The surface this nanobody covers combines largely hydrophobic strands with neighboring helices and loops. It belongs to 3-hydroxyisobutyrate dehydrogenase, a Rossmann-fold oxidoreductase from Enterobacteriaceae.

Target sequence: MATIAFLGLGQMGSPMANNLLQKGHSLQVFDVNTQAVDALVTQGATAAQTPAEAAASAEFIITMLPNGDIVRQVLLGEKGVCETVSSDALVIDMSDYSSLTDRCINTGITRKGINMMDAPWAERQ

Starting nanobody: EVQLVESGGGLVQPGGSLTLSCAASGSISSFKFLAWYRQAPGKKRELVAGIILRDITLYMDSVKGRFTISRDNAKNSVYLQMNSLRAEDTAVYYCAAMRGRRRGASYWGQGTLVTVSS

Computed backbone of the complex, before any changes:
Amino acid sequence: MATIAFLGLGQMGSPMANNLLQKGHSLQVFDVNTQAVDALVTQGATAAQTPAEAAASAEFIITMLPNGDIVRQVLLGEKGVCETVSSDALVIDMSDYSSLTDRCINTGITRKGINMMDAPWAERQ
Amino acid sequence: EVQLVESGGGLVQPGGSLTLSCAASGSISSFKFLAWYRQAPGKKRELVAGIILRDITLYMDSVKGRFTISRDNAKNSVYLQMNSLRAEDTAVYYCAAMRGRRRGASYWGQGTLVTVSS
């Protein structure tokens, strides 16, 4: 059992978040789509109002987001994951659109000492 | 540098089972993500199942309850147990291991073909 923040509850993210819930993990979920959030809360997830709130006390932070700009905003933006994430936590970007060469994300991650990896839902090349 | 070699693919009837194996040429304990992907004709290579760090397992929805991913660090191997196989599971299956973002070259096997057909 782990405490997991799951950010992005679209067509790919919602089923995966539900899978983790059914495995008995503790999920803290965030999406701008409140219907998607409410569906997961009905299944036992905890709603977060911001990415930062979702990431608080999480061991793992999974992002499943539409593009690299949104990934950057969710991680490094105002009320983003990086405001609350533990230095021991792991951020896992499963988004279909990776910004591996994104200088803003790479610079921000390095300056904050955040452990991050890519695990894309589909091969990005 | 690590090389990954898949085995265990083949022809199987609907409802049947297969176990895929992925042997690594070196230690797999340092990888943060170990996974099986598959590529069906005309489709992108997509995640089937994965293991994040400890035993956090992830499955695509269509295989949940039928497939089980596992690892054996002592044997430097990753496995996919596939039960209740269906025609739509026909694909080339690839083992993958990923270490990190900036130095995380993904390592991929050559693939093993699974055909589910009468």

All structures and effects on binding here are computed predictions, not measurements. Numbering is sequential along each chain, without an antibody scheme. Each candidate carries substitutions in the parent, the best binder so far, and replaces it only by ranking higher.

Q: What is the expected effect of Arg54Glu, Leu58Thr and Tyr59Asn on binding?

A: It is expected to fall sharply. In the parent's CDR2, Arg54 pairs with target Glu59, Leu58 rests against target Met16, Leu20 and Met94, and Tyr59 makes a backbone hydrogen bond to target Asn19. The candidate cannot be placed reliably, though threonine is plausibly too small and polar for that hydrophobic patch.

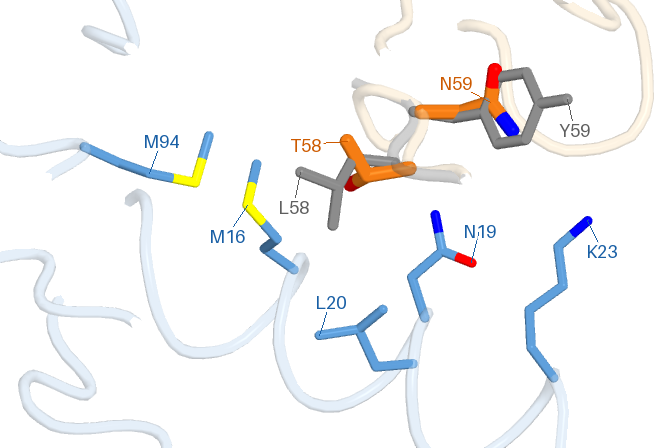
Leu58Thr and Tyr59Asn overlaid on the parent's pose, with old side chains gray, new ones orange, and target residues, including Met16 and Asn19, blue. The close-ups each come from a single predicted structure, whose polar contacts are dashed; some don't hold up in repeat predictions, and the text doesn't count them.

Q: Gain, loss or no change from Arg54Glu and Gly100Leu?

A: A predicted gain, and both carry forward. In CDR3, Gly100 only grazes target Met117, whereas leucine lies against target Asn115 and Met116. Glu54 gives up arginine's contacts with target Glu59 and Phe60. The added packing may outweigh that loss, but neither substitution is tested alone.

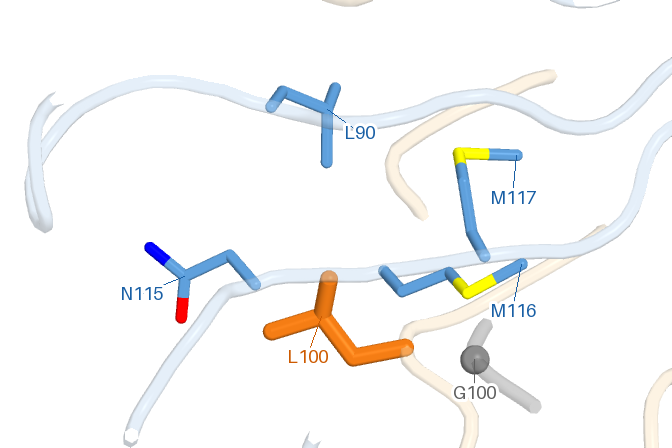
Gly100Leu beside target Asn115, Met116 and Met117.

Q: Do Lys32Tyr, Leu58Tyr and Leu100Trp weaken or strengthen binding?

A: They greatly weaken predicted binding. The parent's Lys32, in CDR1, touches target Leu90 and Met117, and both leucines already sit against the target. Three aromatic rings may crowd these sites, although no dependable pose emerges.

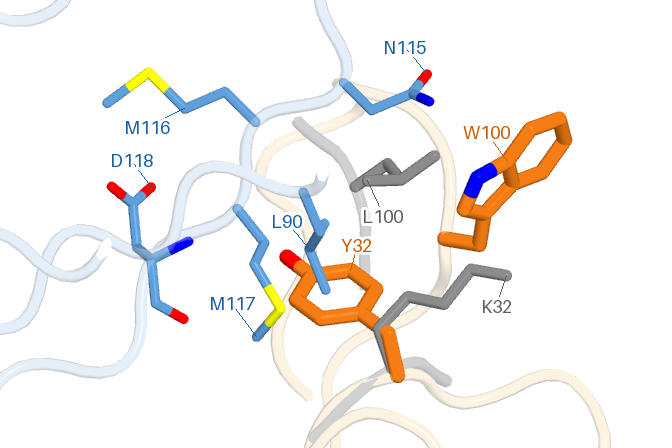
Leu100Trp and Lys32Tyr overlaid near target Leu90 and Met117.

Q: Is the candidate with Ile52Val and Ile56Asp a stronger binder?

A: No, it is modelled as far weaker. In CDR2, Ile52 reaches target Phe60 and Ile92, while the shorter valine keeps no lasting contact. Asp56 trades packing on target Phe60 for a hydrogen bond to target His25, apparently a poor exchange.

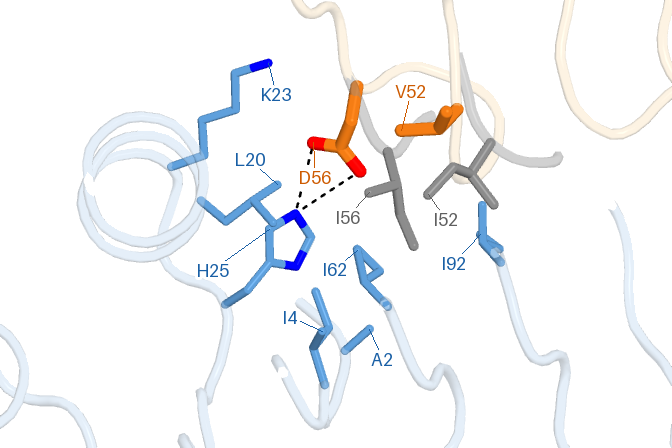
Ile56Asp and Ile52Val near target His25 and Ile92.

Q: With Leu100Gly and Arg101Leu, does the binder retain less affinity than the parent?

A: Yes, much less is predicted, and its placement is uncertain. The parent's Arg101, in CDR3, forms salt bridges with target Asp102 and Asp118 and a hydrogen bond with target Asn106. Leucine's side chain can make none of these, and Gly100 has no side chain to pack.

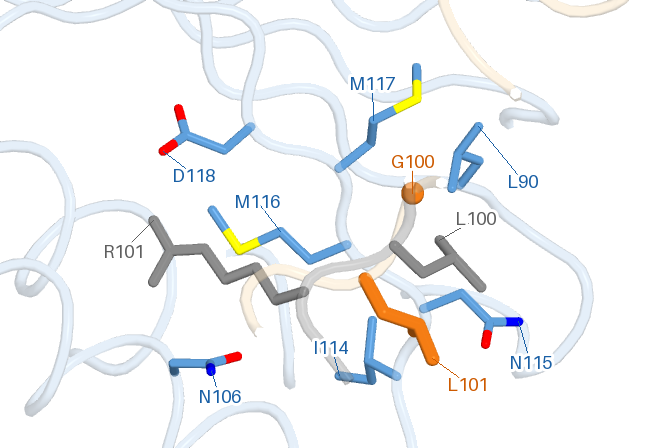
Arg101Leu and Leu100Gly overlaid near target Asn106, Met116 and Asp118.

Q: Would a candidate with Leu100Met and Arg101Lys bind better or worse?

A: Far worse, by prediction. Lys101 keeps hydrogen bonds to target Asn106 and Met116 but loses both salt bridges, suggesting that charge cannot replace arginine's reach and forked tip. Met100 also exchanges target Met116 for Leu90.

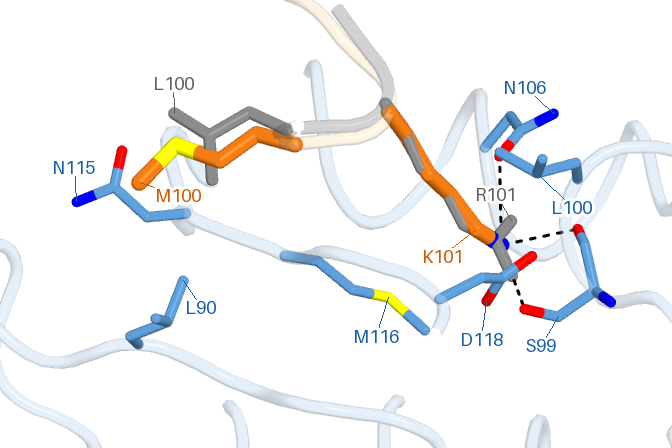
Arg101Lys and Leu100Met near target Leu90, Asn106 and Asp118.

Q: What effect is expected from Leu58Val and Tyr59Leu?

A: Binding is expected to diminish greatly. Val58 still meets target Met16 but falls short of Leu20 and Met94. The parent's Tyr59 hardly engages the target and Leu59 has no steady contact, so the shortening at 58 is the likelier cause.

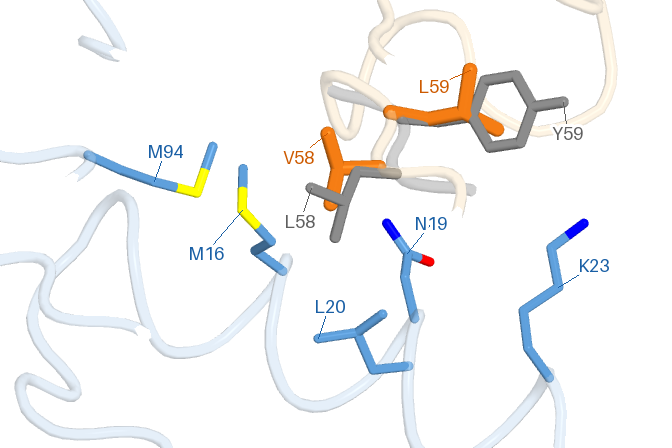
Leu58Val and Tyr59Leu near target Met16, Leu20 and Met94.

Q: Gain, loss or no change from Arg99Gln, Leu100Asp and Arg102Lys?

A: A computed loss. Within CDR3, Asp100 gives up leucine's packing and Lys102 drops arginine's hydrogen bond to target Asn115, while position 99 stays peripheral. A carboxylate probably suits the target's nearby methionines poorly.

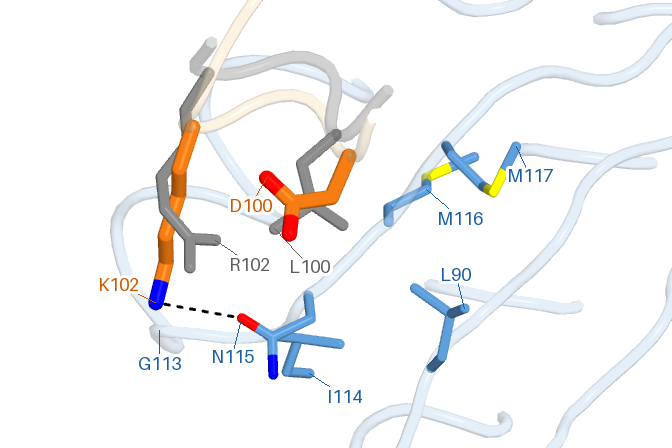
Leu100Asp and Arg102Lys near target Asn115 and Met116.

Q: Do Leu53Tyr and Arg102Tyr weaken or strengthen binding?

A: They strengthen it in the model, and both join the parent. Tyr53, in CDR2, leans on target Phe60 just as leucine does, and Tyr102 loses the hydrogen bond to target Asn115. These contacts do not explain the gain, though new packing appears elsewhere, including binder Phe33 against target Ile92.

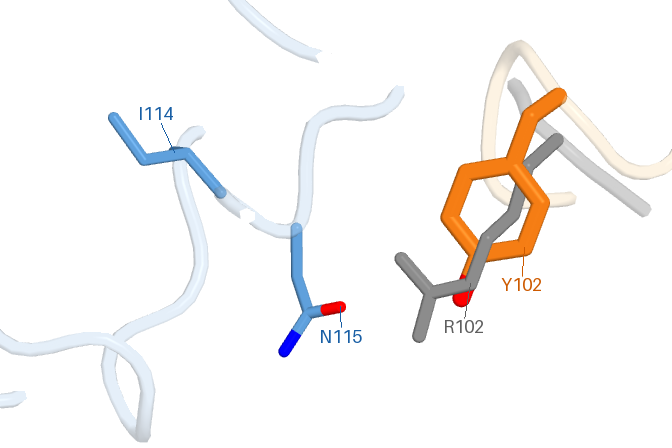
Arg102Tyr beside target Ile114 and Asn115.

Q: Do Ile56His and Leu58Tyr make a stronger binder?

A: No, a far weaker one is predicted, with no trustworthy pose. The parent's Ile56 fits against target His25 and Phe60, and its Leu58 against target Met16, Leu20 and Met94. More polar rings may fit these sites badly.

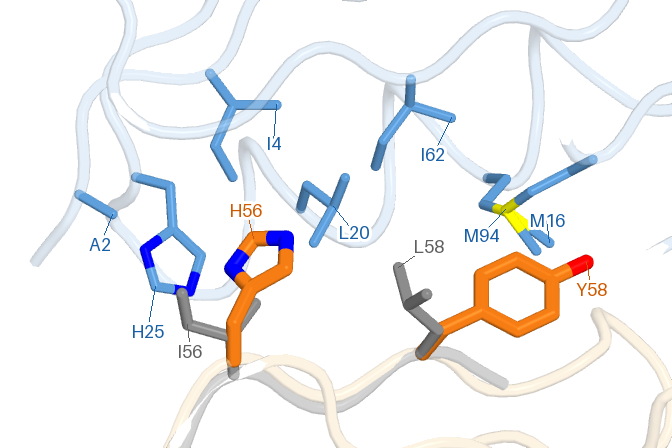
Ile56His and Leu58Tyr overlaid near target Leu20 and His25.

Q: With Lys32Trp, Phe33Met and Arg101Thr, is less affinity retained?

A: Yes, computed affinity drops steeply. In the parent, Lys32 contacts target Leu90, and Phe33 covers target Ile92, Met117 and Ala119. Threonine cannot reproduce arginine's salt bridge to target Asp118, but the candidate has no reliable structure and the three effects cannot be separated.

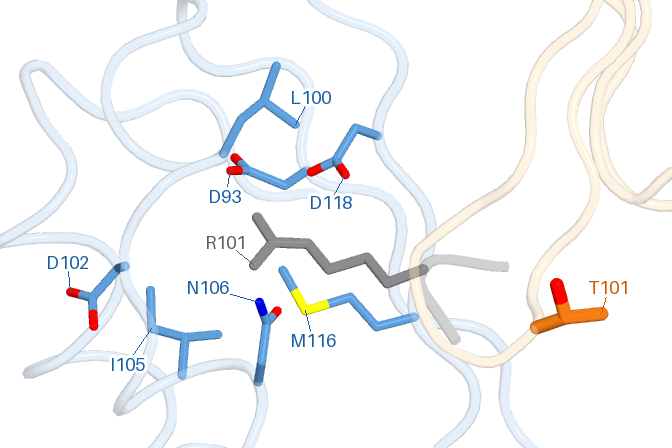
Arg101Thr overlaid near target Asn106 and Asp118.

Q: Does the candidate with Phe33Tyr, Ile56Asn and Arg99Gln bind the target better or worse than the parent?

A: Much worse in the model, which settles on no clear pose. The parent's Arg99 only skims the target, so added polarity at the hydrophobic contacts of Phe33 and Ile56 is the more plausible cause.

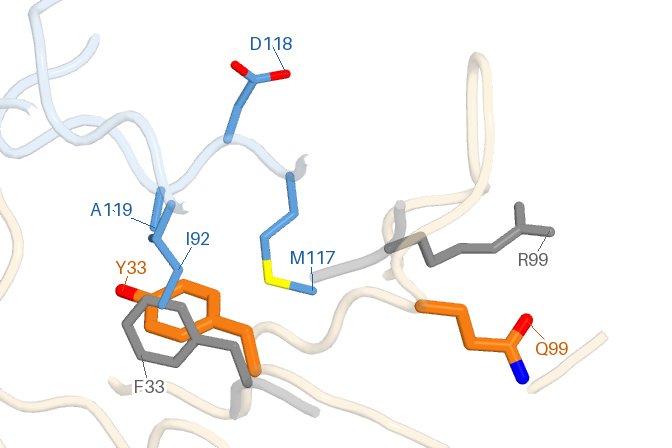
Phe33Tyr and Arg99Gln overlaid near target Ile92 and Met117.

Q: How are Lys32Tyr and Leu100Gln expected to affect binding?

A: A large decline is expected. Tyr32 preserves contact with target Leu90. Gln100 hydrogen-bonds to target Asn115 but lets go of Met116 and Met117, and binder Phe33 leaves target Ile92. New polar contacts seemingly fail to repay the lost packing.

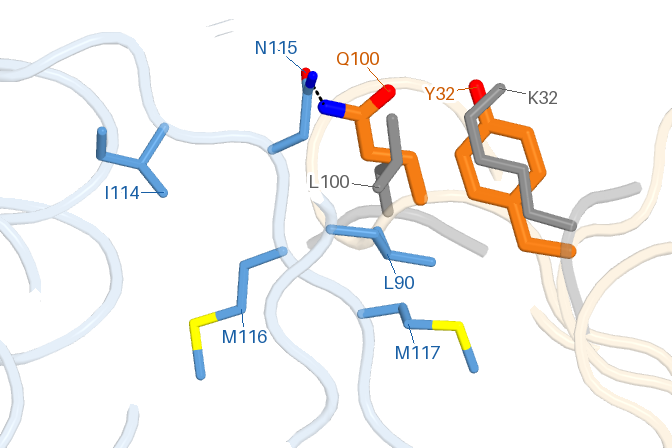
Leu100Gln and Lys32Tyr near target Leu90 and Asn115.

Q: Gain, loss or no change from Ile56Thr, Arg103Gly and Ala105Gly?

A: A large predicted loss. Thr56 hydrogen-bonds to target His25 but leaves Phe60. The binder shifts, and its framework Tyr37 loses a hydrogen bond to target Pro120. Positions 103 and 105 make no stable contact before or after, though two glycines could loosen CDR3.

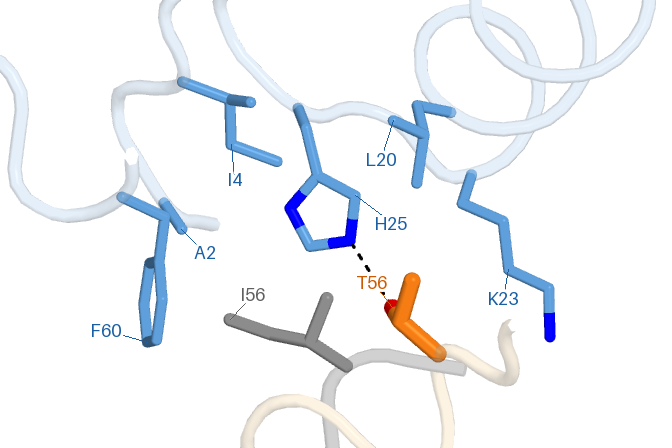
Ile56Thr beside target His25 and Phe60.

Q: Do Tyr53Gly, Ile56Val and Thr57Ala weaken or strengthen binding?

A: They strengthen predicted binding, and all three are kept. Val56 preserves packing against target His25 and Phe60, Gly53 nearly releases target Phe60, and Ala57 loses threonine's hydrogen bond to target Lys23. Binder Ile52 now reaches target Ile62, so a slimmer CDR2 may settle closer.

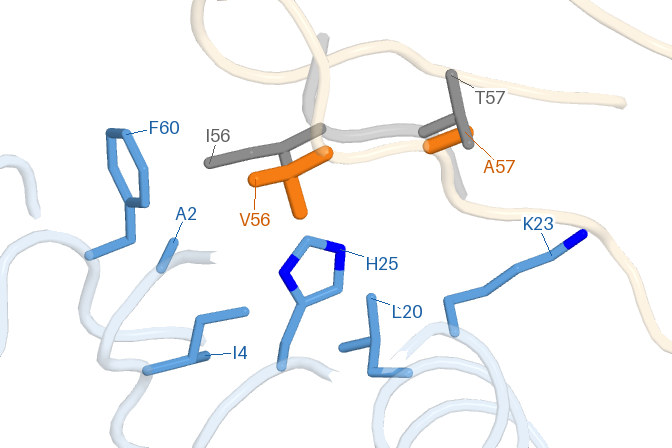
Ile56Val and Thr57Ala near target Lys23, His25 and Phe60.

Q: Is the candidate with Leu100Gly and Tyr102Arg a stronger binder?

A: No, it is modelled as much weaker. Arg102 gains a hydrogen bond to the backbone of target Ile114, but Gly100 forfeits packing on target Asn115 and Met116. Losing leucine probably matters more.

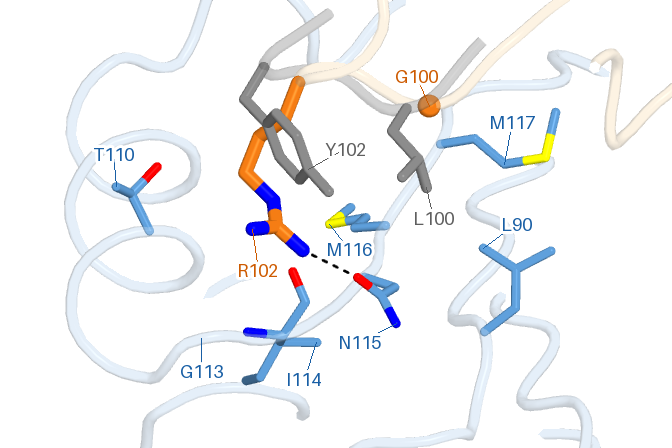
Leu100Gly and Tyr102Arg near target Ile114 and Met116.

Q: With Phe33Trp and Val56Ser, is less affinity retained?

A: Yes, far less is predicted, and the pose changes. Trp33 meets target Leu90 and Ile92 instead of Met117 and Ala119, perhaps because of its bulk. Ser56 hydrogen-bonds to target His25 but loses Phe60.

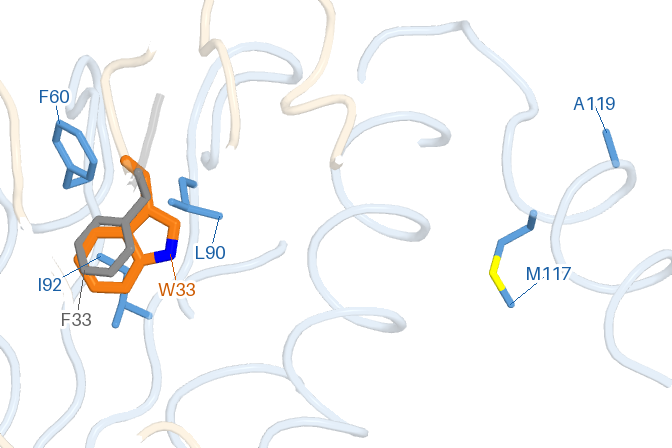
Phe33Trp near target Leu90, Ile92, Met117 and Ala119.

The best design of the series carries Leu53Gly, Arg54Glu, Ile56Val, Thr57Ala, Gly100Leu and Arg102Tyr. It is predicted to bind far better than the start, through a confidently modelled interface.

Final sequence: EVQLVESGGGLVQPGGSLTLSCAASGSISSFKFLAWYRQAPGKKRELVAGIIGEDVALYMDSVKGRFTISRDNAKNSVYLQMNSLRAEDTAVYYCAAMRLRYRGASYWGQGTLVTVSS

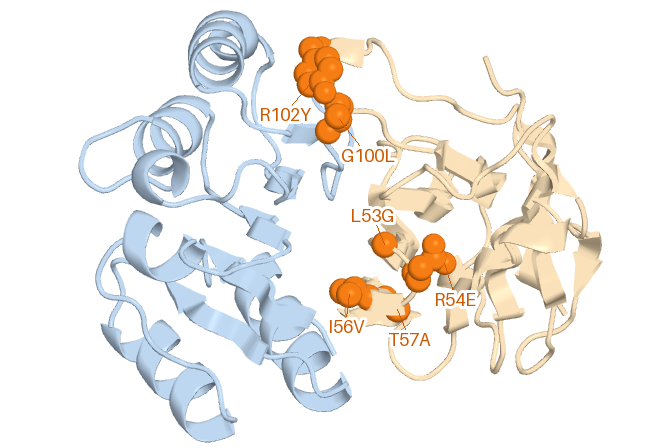
The final complex, with the target pale blue, the binder pale orange and side chains that differ from the start as orange spheres.

For this target, the predictions favor hydrophobic side chains of the proper size. In CDR2, that means Ile52 against target Phe60, Ile62 and Ile92, valine or isoleucine at 56 against target His25 and Phe60, and Leu58 against target Met16 and Met94. In the other loops, Phe33 covers target Met117 and Ala119, and Leu100 covers target Asn115 and Met116. Binder Arg101 supplies the polar anchor to target Asp102, Asn106 and Asp118, while framework Tyr37, Arg45 and Leu47, never varied here, hydrogen-bond to the target backbone between Pro120 and Glu123.

Binder positions 53, 54, 57 and 102 appear more forgiving. The predictions disfavor polar residues at 56 or 100, glycine at 100, shortening Ile52, smaller or aromatic residues at 58, and replacing Phe33 or Arg101, even with close relatives. Because every candidate combines substitutions, each of these preferences remains an inference.